# Editing an antibody Fv against a Rhodococcus Asp23/Gls24 protein

How do you grip a surface with so little sticking out of it? The target is an Asp23/Gls24 family envelope stress response protein from Rhodococcus, and the site is a mostly helical patch of alanines, leucines and prolines, mixed with glutamine and charged side chains. A binder has to cover the greasy parts without burying polar groups that have no partner.

Target sequence: MTTPAEPAELAAAAALQVPGVAELHGGAFGEVATYLPGRRVTGIRLGADTCAVHLVVEYPADLYAVAAAVRDRLRPLVGVPVDVTIEDLRTPSPDGEHPTSEVTQ

Starting Fv: VH: EVQLVESGGGLVQPGGSLRLSCAASGFTLSDYGMHWVRQAPGKGLEWVASISGPGGYTSYADSVKGRFTISADTSKNTAYLQMNSLRAEDTAVYYCARDIPEFDLFGGISLGGFEYWGQGTLVTVSS VL: DIQMTQSPSSLSASVGDRVTITCRASQSILFLLAWYQQKPGKAPKLLIYSATSLQSGVPSRFSGSRSGTDFTLTISSLQPEDFATYYCQQSSGNRYTFGQGTKVEIK

Modelled complex:
């Protein structure tokens, strides 16, 4: 339980380590998650046929390049097609405000 | 066996520059993420900069971004920290550190610990 | 950036005491948390990585645990050589954050 043995946890760690990814996003209602015994992995929905990944991306960034990098990093790890959605942007502004946006690929 | 040796520290005036070196032995530098961490006198640890093993990605703490540049020369098995526009608050012992080895079939997951550290090199920024 | 709130900032303890130090992350960092020990004039020494994994050569009296975004370092029976400063450090993503440190002093 304390190692990266579960595929969804490995996928989350890998996605977070892609340059430009600020954090994972659970969707508008927290619906994007993988449930494990005693815990859950927000922002990864790992199914038998697809893997959904929802992100917050750092601004400025090439959103399509970040999404493609996440998809390419995760595909061999999870063994199914990866569908990346960008839910929001994080700005470097001291105000901390950022617009909500989506990019599905 | 595995060793990291920092050098290049010293006394410099505000606005000056220094280049720190981290000479690695016992492993191939390009196989690991390398990091610079500093500690001001009597203070805690502060991450400064990182470079990926292949050298394609760098990241910096906000306090040094735009002033410091991390790099690596694989032919010399050495990482560098170029420090420009130095300020008094940059005064610290600077450590270089290496990641834990990854069992990485996919080229992507750092386990997150800094396993090996150098002895540190002191940088003093003062008039 | 992810903030790591470490507590307490210092504590006094006797040899043989059970010591607990905590870190809280401002957001999920999964299992990507390390603990370090540092003695004066020395580089930090890695104790625990991936929240709970004991580094080679570290005594088994050290252990790490995780509950959500709360992480704990425990020393089950404090020894004279354990008086030091301890730091947590998150490594989720491409940016790193240390806690402020906990100084463990002899009572």
């Amino acid at each position: 339980m304390t190692t990266p043995a579960e595929p969804a946890e490995l996928a989350a760690a890998a996605a977070l380590q892609v340059p430009g990814v600020a954090e994972l996003h659970g969707g508008a209602f927290g619906e994007v998650a993988t449930y494990l015994p005693g815990r859950r992995v927000t922002g990864i929905r790992l199914g038998a046929d697809t893997c959904a990944v929802h992100l917050v991306v750092e601004y400025p960034a090439d959103l399509y390049a970040v999404a493609a990098a996440v998809r390419d990093r995760l595909r061999p790890l999870v063994g199914v097609p990866v569908d990346v959605t960008i839910e929001d942007l994080r700005t470097p502004s001291p105000d901390g405000e950022h617009p909500t946006s989506e990019v599905t690929q | 066996e595995v060793q990291l040796v920092e050098s290049g520290g010293g006394l410099v005036q505000p606005g000056g520059s220094l280049r720190l070196s981290c000479a690695a032995s016992g492993f191939t530098l390009s196989d690991y993420g390398m990091h610079w961490v500093r500690q001001a006198p009597g203070k805690g640890l502060e991450w400064v900069a990182s470079i990926s093993g292949p050298g394609g990605y760098t990241s910096y703490a906000d306090s040094v971004k735009g002033r410091f540049t991390i790099s690596a020369d694989t032919s010399k098995n050495t990482a560098y920290l170029q420090m420009n526009s130095l300020r008094a608050e940059d005064t610290a012992v600077y450590y270089c550190a290496r990641d834990i080895p990854e069992f990485d079939l996919f080229g992507g997951i750092s386990l997150g610990g800094f396993e090996y550290w150098g002895q540190g090199t002191l940088v003093t920024v003062s008039s | 950036d992810i903030q790591m709130t470490q507590s307490p900032s210092s504590l006094s303890a006797s040899v043989g005491d059970r010591v607990t130090i905590t870190c809280r992350a401002s957001q999920s960092i999964l299992f990507l948390l390390a603990w370090y020990q540092q003695k004066p004039g020395k580089a930090p020494k890695l104790l625990i990585y991936s929240a709970t994994s004991l580094q080679s050569g570290v005594p088994s009296r050290f252990s790490g645990s995780r509950s959500g975004t709360d992480f704990t370092l425990t020393i089950s029976s404090l020894q004279p050589e354990d008086f030091a400063t301890y730091y947590c450090q998150q490594s989720s993503g491409n940016r790193y954050t240390f806690g402020q440190g906990t100084k463990v002093e002899i009572k």

HC and LC mark the binder's heavy and light chains, each numbered sequentially rather than by an antibody scheme. All structures and binding outcomes here are computed, not measured.

At the start, HC CDR3 meets target Ala14, Gln17, Arg73 and Leu77, and HC Tyr57 rests on target Pro19. LC CDR1 covers the area around target Ala13, while LC Asn94 contacts target Gln17. Each variant is built on, and compared with, the best design so far, which I call the working design.

## HC Ile109→Arg

HC Ile109, in CDR3, sits against target Ala14. Once arginine is introduced, the predicted interaction weakens, so the starting design stays.

The variant has no reliable docking geometry, leaving no new contacts to read. Most likely a long, charged side chain is a poor partner for an alanine methyl group, which cannot repay the cost of stripping away its water.

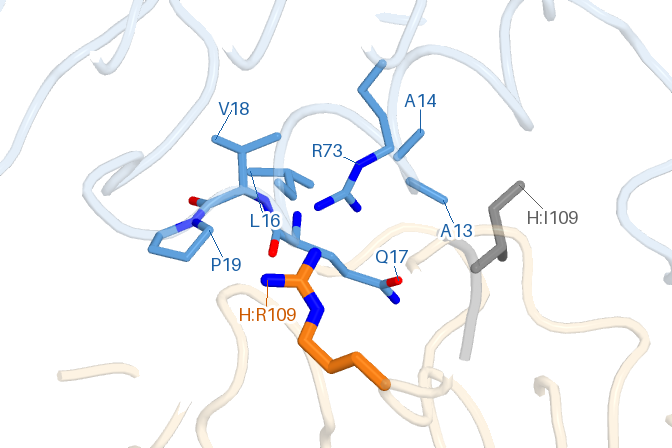
HC Ile109→Arg overlaid on the earlier pose near target Ala13, Ala14, Gln17 and Arg73, with the old side chain gray, the new one orange and target residues blue. These views use one predicted model apiece and draw its polar contacts as dashes; the text follows the consensus of the predictions, so the two can differ.

## HC Gly108→Tyr and LC Ser92→Val

HC Gly108 makes a backbone hydrogen bond to target Arg73, while LC Ser92, in CDR3, has no lasting contact. The binder takes both edits, and what follows is a large predicted gain in binding. This becomes the working design.

The Fv settles into a different position. HC Tyr108 keeps the backbone bond, and LC Val92 grazes target Leu16. Both add nonpolar surface, and tyrosine probably stiffens the loop relative to glycine, but the credit cannot be divided between them.

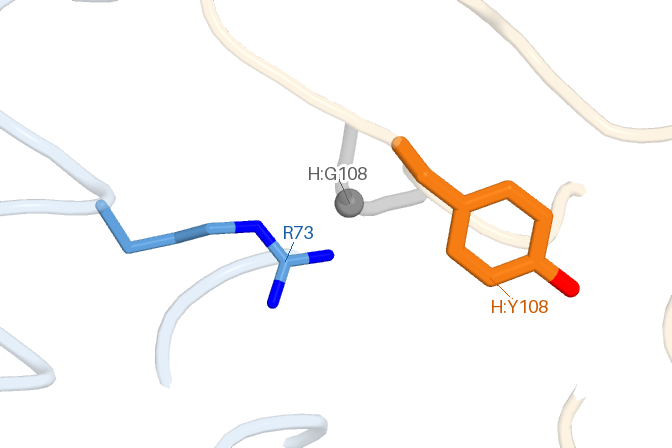
HC Gly108→Tyr beside target Arg73.

## HC Tyr57→Phe and LC Phe31→His

HC Tyr57, in CDR2, lies on target Pro19. LC Phe31, in CDR1, now spans target Ala5, Glu9, Leu10 and Ala13. If the binder takes on these edits, its engagement will likely be severely impaired, and neither is kept.

The complex cannot be modelled with confidence. The HC edit only removes a hydroxyl, whereas histidine puts a smaller, polar ring on a largely nonpolar patch. That makes histidine my suspect, though this pair cannot prove it.

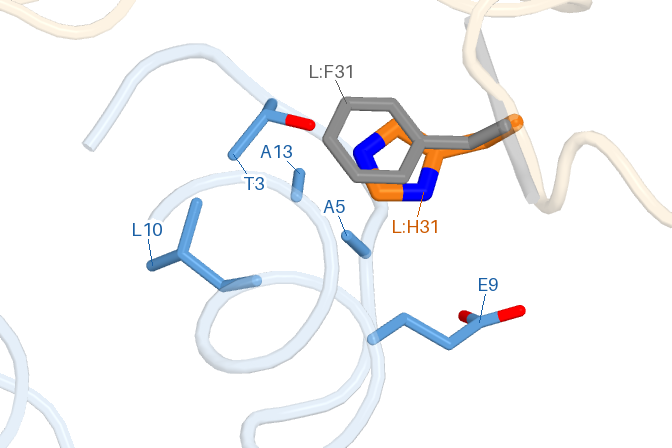
LC Phe31→His overlaid on the earlier pose near target Ala5, Glu9, Leu10 and Ala13.

## HC Thr58→Pro and LC Asn94→Gly

HC Thr58 makes no regular target contact. LC Asn94 leans on target Gln17 and hydrogen-bonds to its backbone. Once both edits are in, the modelled interaction weakens sharply, and the working design stands.

No dependable binding mode emerges. Glycine has no side chain to supply the asparagine's contacts, and proline could distort CDR2 right beside HC Tyr57. Either might account for the loss.

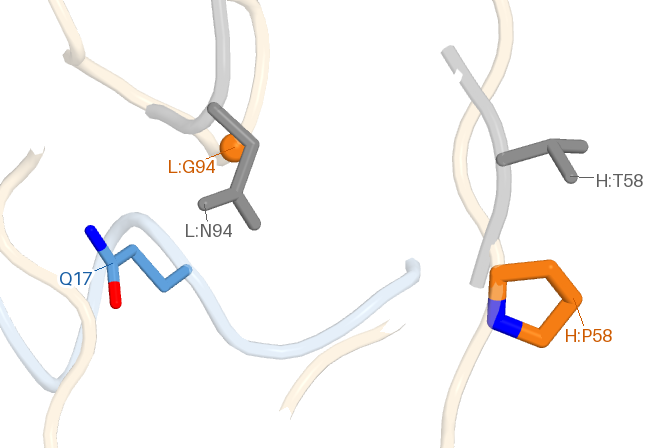
LC Asn94→Gly and HC Thr58→Pro, with target Gln17.

## HC Ser110→Ile and LC Phe31→Ser

HC Ser110 forms a backbone hydrogen bond to target Gln17, and LC Phe31 covers the patch around target Leu10. With these edits, the expected result is a major loss of binding, so both are dropped.

The Fv's placement becomes uncertain. Serine is presumably too small and polar to replace the ring. Isoleucine could in principle keep a backbone bond, but its branched bulk may crowd the loop.

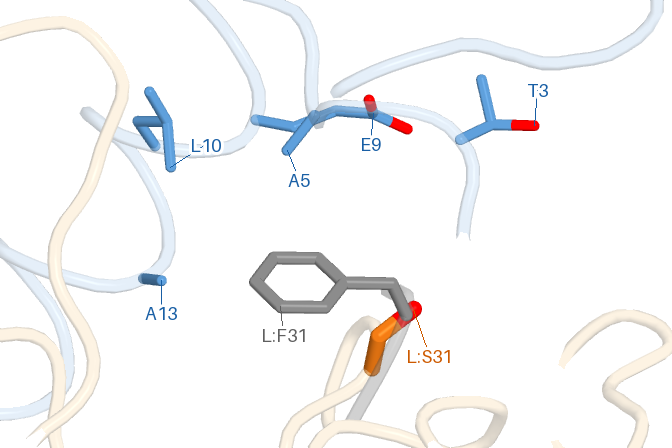
LC Phe31→Ser near target Ala5, Glu9, Leu10 and Ala13.

## LC Thr52→Asp and LC Val92→Met

LC Thr52, in CDR2, has no consistent partner, and LC Val92 only brushes target Leu16. If the binder adopts this pair, binding will likely be impaired. The working design is unchanged.

LC Met92 makes fuller contact with target Leu16, and LC Asp52 just reaches target Thr3. These contacts don't explain the loss, though ordering a flexible methionine or partly burying a carboxylate could cost more than it returns.

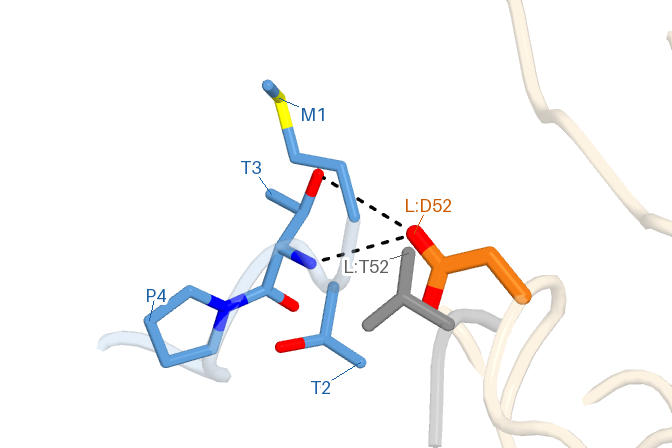
LC Thr52→Asp beside target Met1, Thr2, Thr3 and Pro4.

## HC Glu102→Pro and LC Gly93→Ser

HC Glu102, in CDR3, holds no contact with the target, while LC Gly93 skims target Leu16. Once proline and serine are introduced, the predicted interaction strengthens, and both carry forward.

HC Pro102 makes no contact either, and LC Ser93 lightly touches target Leu16 and Ala22. The bigger changes lie elsewhere: the Fv repositions, HC Phe103 comes to rest on target Pro4 and Leu10, and HC Tyr108 loses its backbone bond to target Arg73. Both edits restrict backbone freedom, so they may help by shaping the loops.

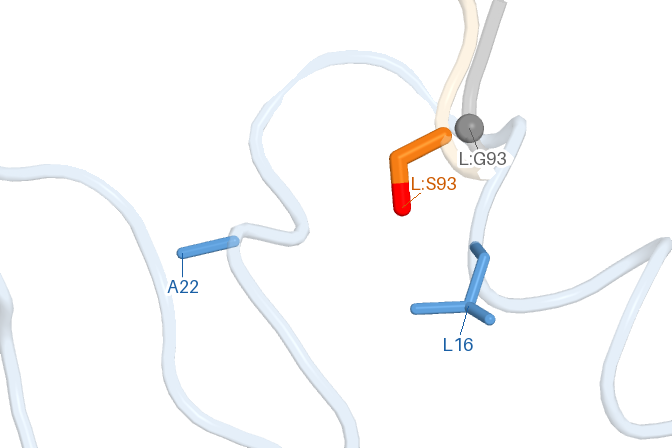
LC Gly93→Ser beside target Leu16 and Ala22.

## HC Ile109→Leu

HC Ile109 now contacts target Ala14 and Leu77. The binder is changed to leucine here, and predicted binding improves. This is the new working design.

HC Leu109 lies across target Leu10, Ala13 and Ala14, while HC Phe103 picks up target Leu77. Moving the branch point one carbon outward seems to fit this helix face better. Together with the arginine result, this suggests a position that wants a hydrocarbon and is sensitive to its shape.

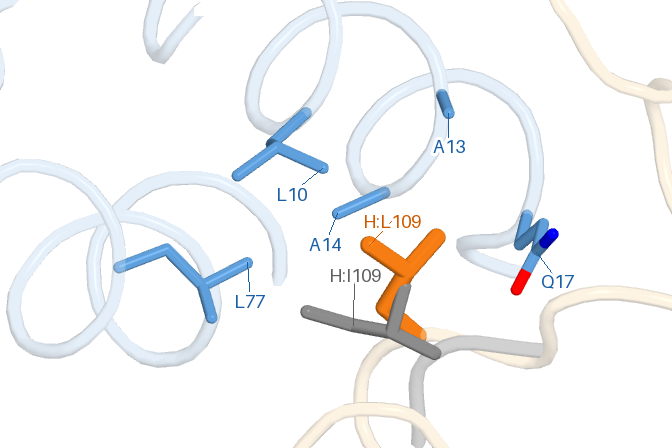
HC Ile109→Leu among target Leu10, Ala13, Ala14, Gln17 and Leu77.

## HC Ser52→Glu

HC Ser52, in CDR2, has no stable contact with the target. If it becomes glutamate, engagement is expected to suffer, so serine stays.

The glutamate finds no target partner, and LC Asn94 loses its hydrogen bond to the target Gln17 backbone. The damage looks indirect, perhaps from a larger, charged side chain disturbing the neighboring loops.

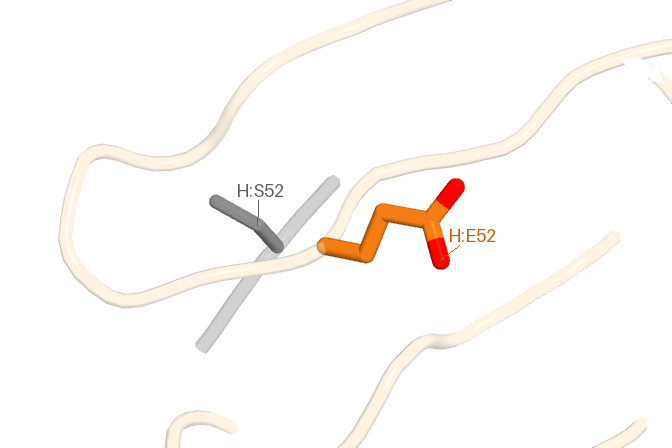
HC Ser52→Glu, with no target residue close enough to draw.

## HC Leu29→Ile and HC Ser52→Glu

Neither HC Leu29, in CDR1, nor HC Ser52 regularly touches the target. Once both are replaced, the computed interaction weakens greatly, and the pair is discarded.

The new residues also stay off the target, yet the Fv sits differently. Since glutamate alone costs less, isoleucine appears to add harm in this background. Contacts don't show why; altered packing beneath the loops is one possibility.

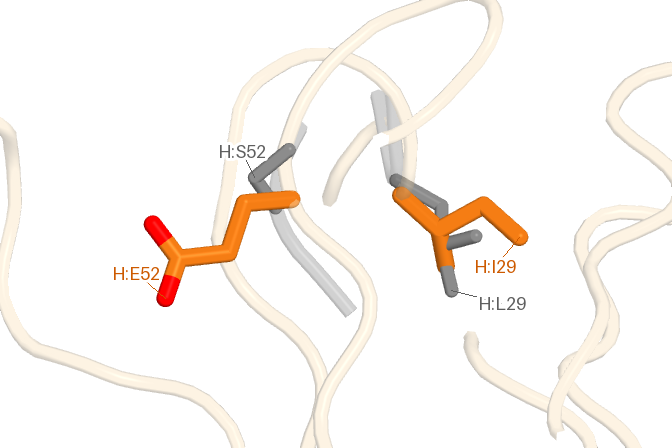
HC Ser52→Glu and HC Leu29→Ile, with no target residue close enough to draw.

## HC Pro101→Asp and HC Asp104→Ile

Both positions are in CDR3, where HC Pro101 has no persistent contact and HC Asp104 grazes target Leu77. The binder receives both edits, and a steep predicted drop in binding follows. Neither is retained.

There is no trustworthy model of this complex. Isoleucine near a leucine sounds attractive, but removing a proline and relocating a charge may reshape the loop that presents HC Phe103 and Leu109.

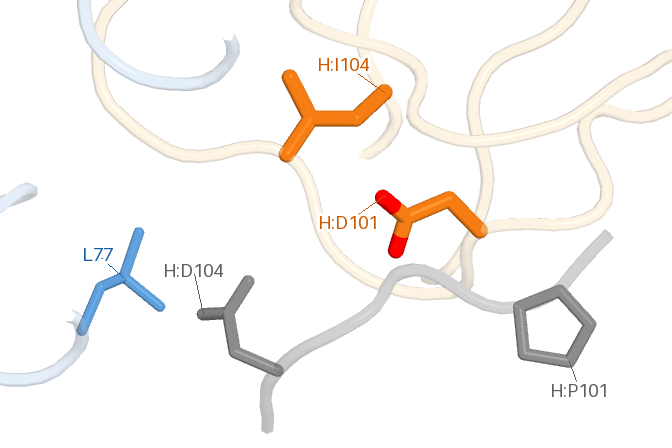
HC Asp104→Ile and HC Pro101→Asp overlaid on the earlier pose near target Leu77.

## LC Phe31→Leu and LC Asn94→Ser

LC Phe31 still spans target Ala5, Glu9, Leu10 and Ala13, and LC Asn94 still holds target Gln17. If the binder takes on these edits, its engagement will likely be much poorer, so the working design remains.

The prediction settles on no clear arrangement. Each swap looks conservative, but leucine lacks the ring's broad face and serine has less reach than asparagine. Two contact points may be loosening at once.

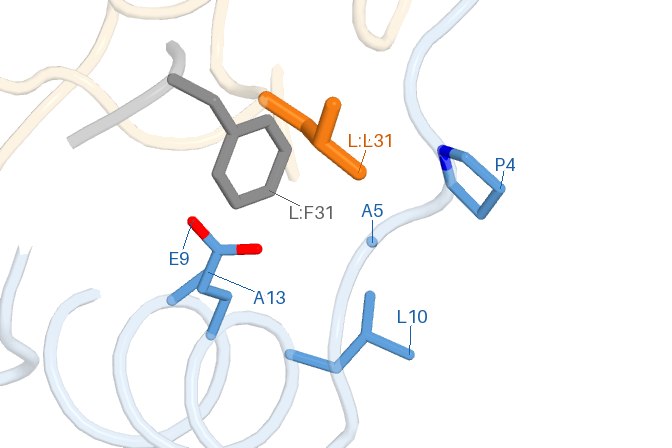
LC Phe31→Leu near target Pro4, Ala5, Glu9, Leu10 and Ala13.

## HC Tyr57→Ile and LC Asn94→Pro

These positions contact target Pro19 and Gln17, respectively. Once isoleucine and proline are introduced, the predicted interaction weakens substantially, and both are set aside.

In the rearranged complex, HC Ile57 only skims target Pro19 and Arg73. LC Pro94 still rests on target Gln17, but without the hydrogen bond. LC Leu30 gains target Leu16 and LC Ser91 gains a backbone bond to target Gln17, while LC Phe31 loses target Leu10. The new contacts apparently cannot replace the old ones.

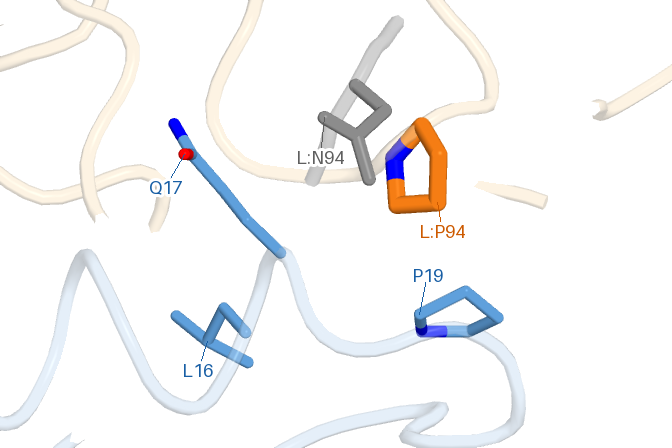
LC Asn94→Pro beside target Leu16, Gln17 and Pro19.

## HC Tyr57→Phe and LC Phe31→Ile

HC Tyr57 lies on target Pro19, and LC Phe31 covers the patch from target Ala5 to Ala13. With both changed, predicted binding declines, and the working design is kept.

HC Phe57 contacts target Pro19, Gly20 and Glu58, but LC Ile31 makes only glancing contact with target Ala5, Leu10 and Ala13. As the Fv moves, HC Ser52, Leu109 and Leu111 gain target Pro19, Leu77 and Ala14, respectively. However, HC Phe103 loses target Leu10 and Leu77, and HC Ser110 loses its bond to target Gln17.

HC Phe57 fares less badly with isoleucine than it did with histidine, albeit on a different working design. That fits a preference for nonpolar bulk at LC position 31.

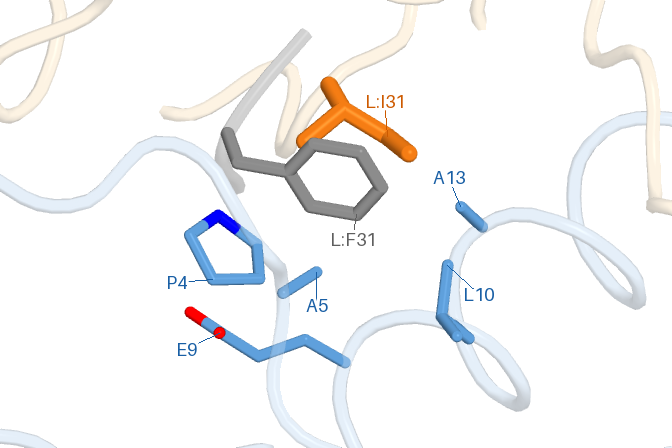
LC Phe31→Ile near target Pro4, Ala5, Glu9, Leu10 and Ala13.

## HC Tyr108→His and LC Leu30→Asp

HC Tyr108 now lies against target Arg73 and Pro76, and LC Leu30 covers target Ala12 and Ala13. If the binder adopts both edits, binding is expected to fall sharply, so neither carries forward.

The docking is too uncertain to read. Aspartate would put a charge on bare methyl groups, close to the like charge of target Glu9, and histidine offers less ring surface than tyrosine. Both could contribute.

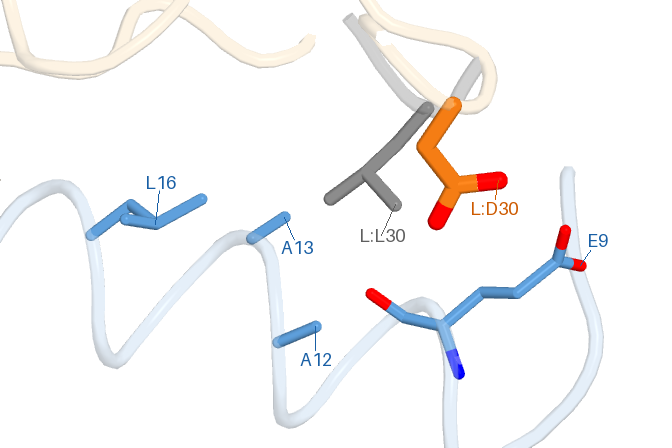
LC Leu30→Asp overlaid on the earlier pose near target Glu9, Ala12, Ala13 and Leu16.

## The resulting design and what this target wants

The best design overall carries HC Glu102→Pro, Gly108→Tyr and Ile109→Leu, plus LC Ser92→Val and Gly93→Ser. It is predicted to bind far better than the start, with a confidently modelled interface.

Final Fv: VH: EVQLVESGGGLVQPGGSLRLSCAASGFTLSDYGMHWVRQAPGKGLEWVASISGPGGYTSYADSVKGRFTISADTSKNTAYLQMNSLRAEDTAVYYCARDIPPFDLFGYLSLGGFEYWGQGTLVTVSS VL: DIQMTQSPSSLSASVGDRVTITCRASQSILFLLAWYQQKPGKAPKLLIYSATSLQSGVPSRFSGSRSGTDFTLTISSLQPEDFATYYCQQSVSNRYTFGQGTKVEIK

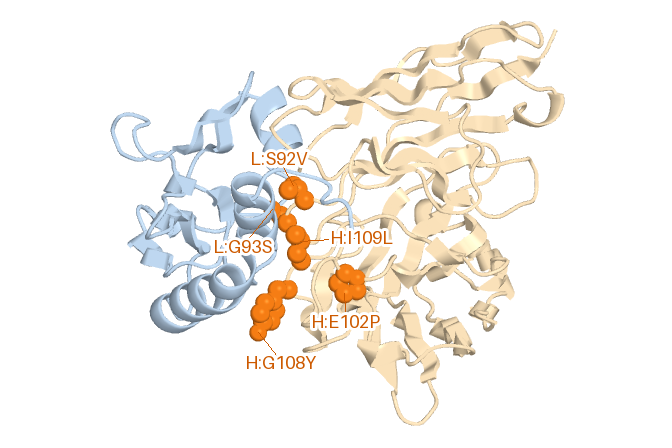
The whole final complex, with the target pale blue, the binder pale orange and side chains that differ from the start as orange spheres.

The predictions favor nonpolar cover over target Leu10, Ala12, Ala13 and Ala14, supplied by HC Leu109 and LC Leu30, Phe31 and Leu32. Leucine at HC 109 is the only gain traced to a single edit. Aromatic rings extend that cover: HC Phe103 on target Leu10 and Leu77, HC Tyr108 on target Arg73 and Pro76, and HC Tyr57 on target Pro19.

The favored design also holds target Gln17 through the HC Ser110 backbone and a hydrogen bond from LC Asn94. LC framework Arg66 forms a salt bridge with target Glu9, though it also sits near the like charge of target Arg39 and is never varied.

The predictions argue against charge on the alanine patch, glutamate at HC 52, and loosening HC CDR3. They also favor keeping LC Phe31 and Asn94, with the caveat that every replacement there comes alongside another edit. Even residues that miss the target deserve care, since they appear to position the ones that reach it.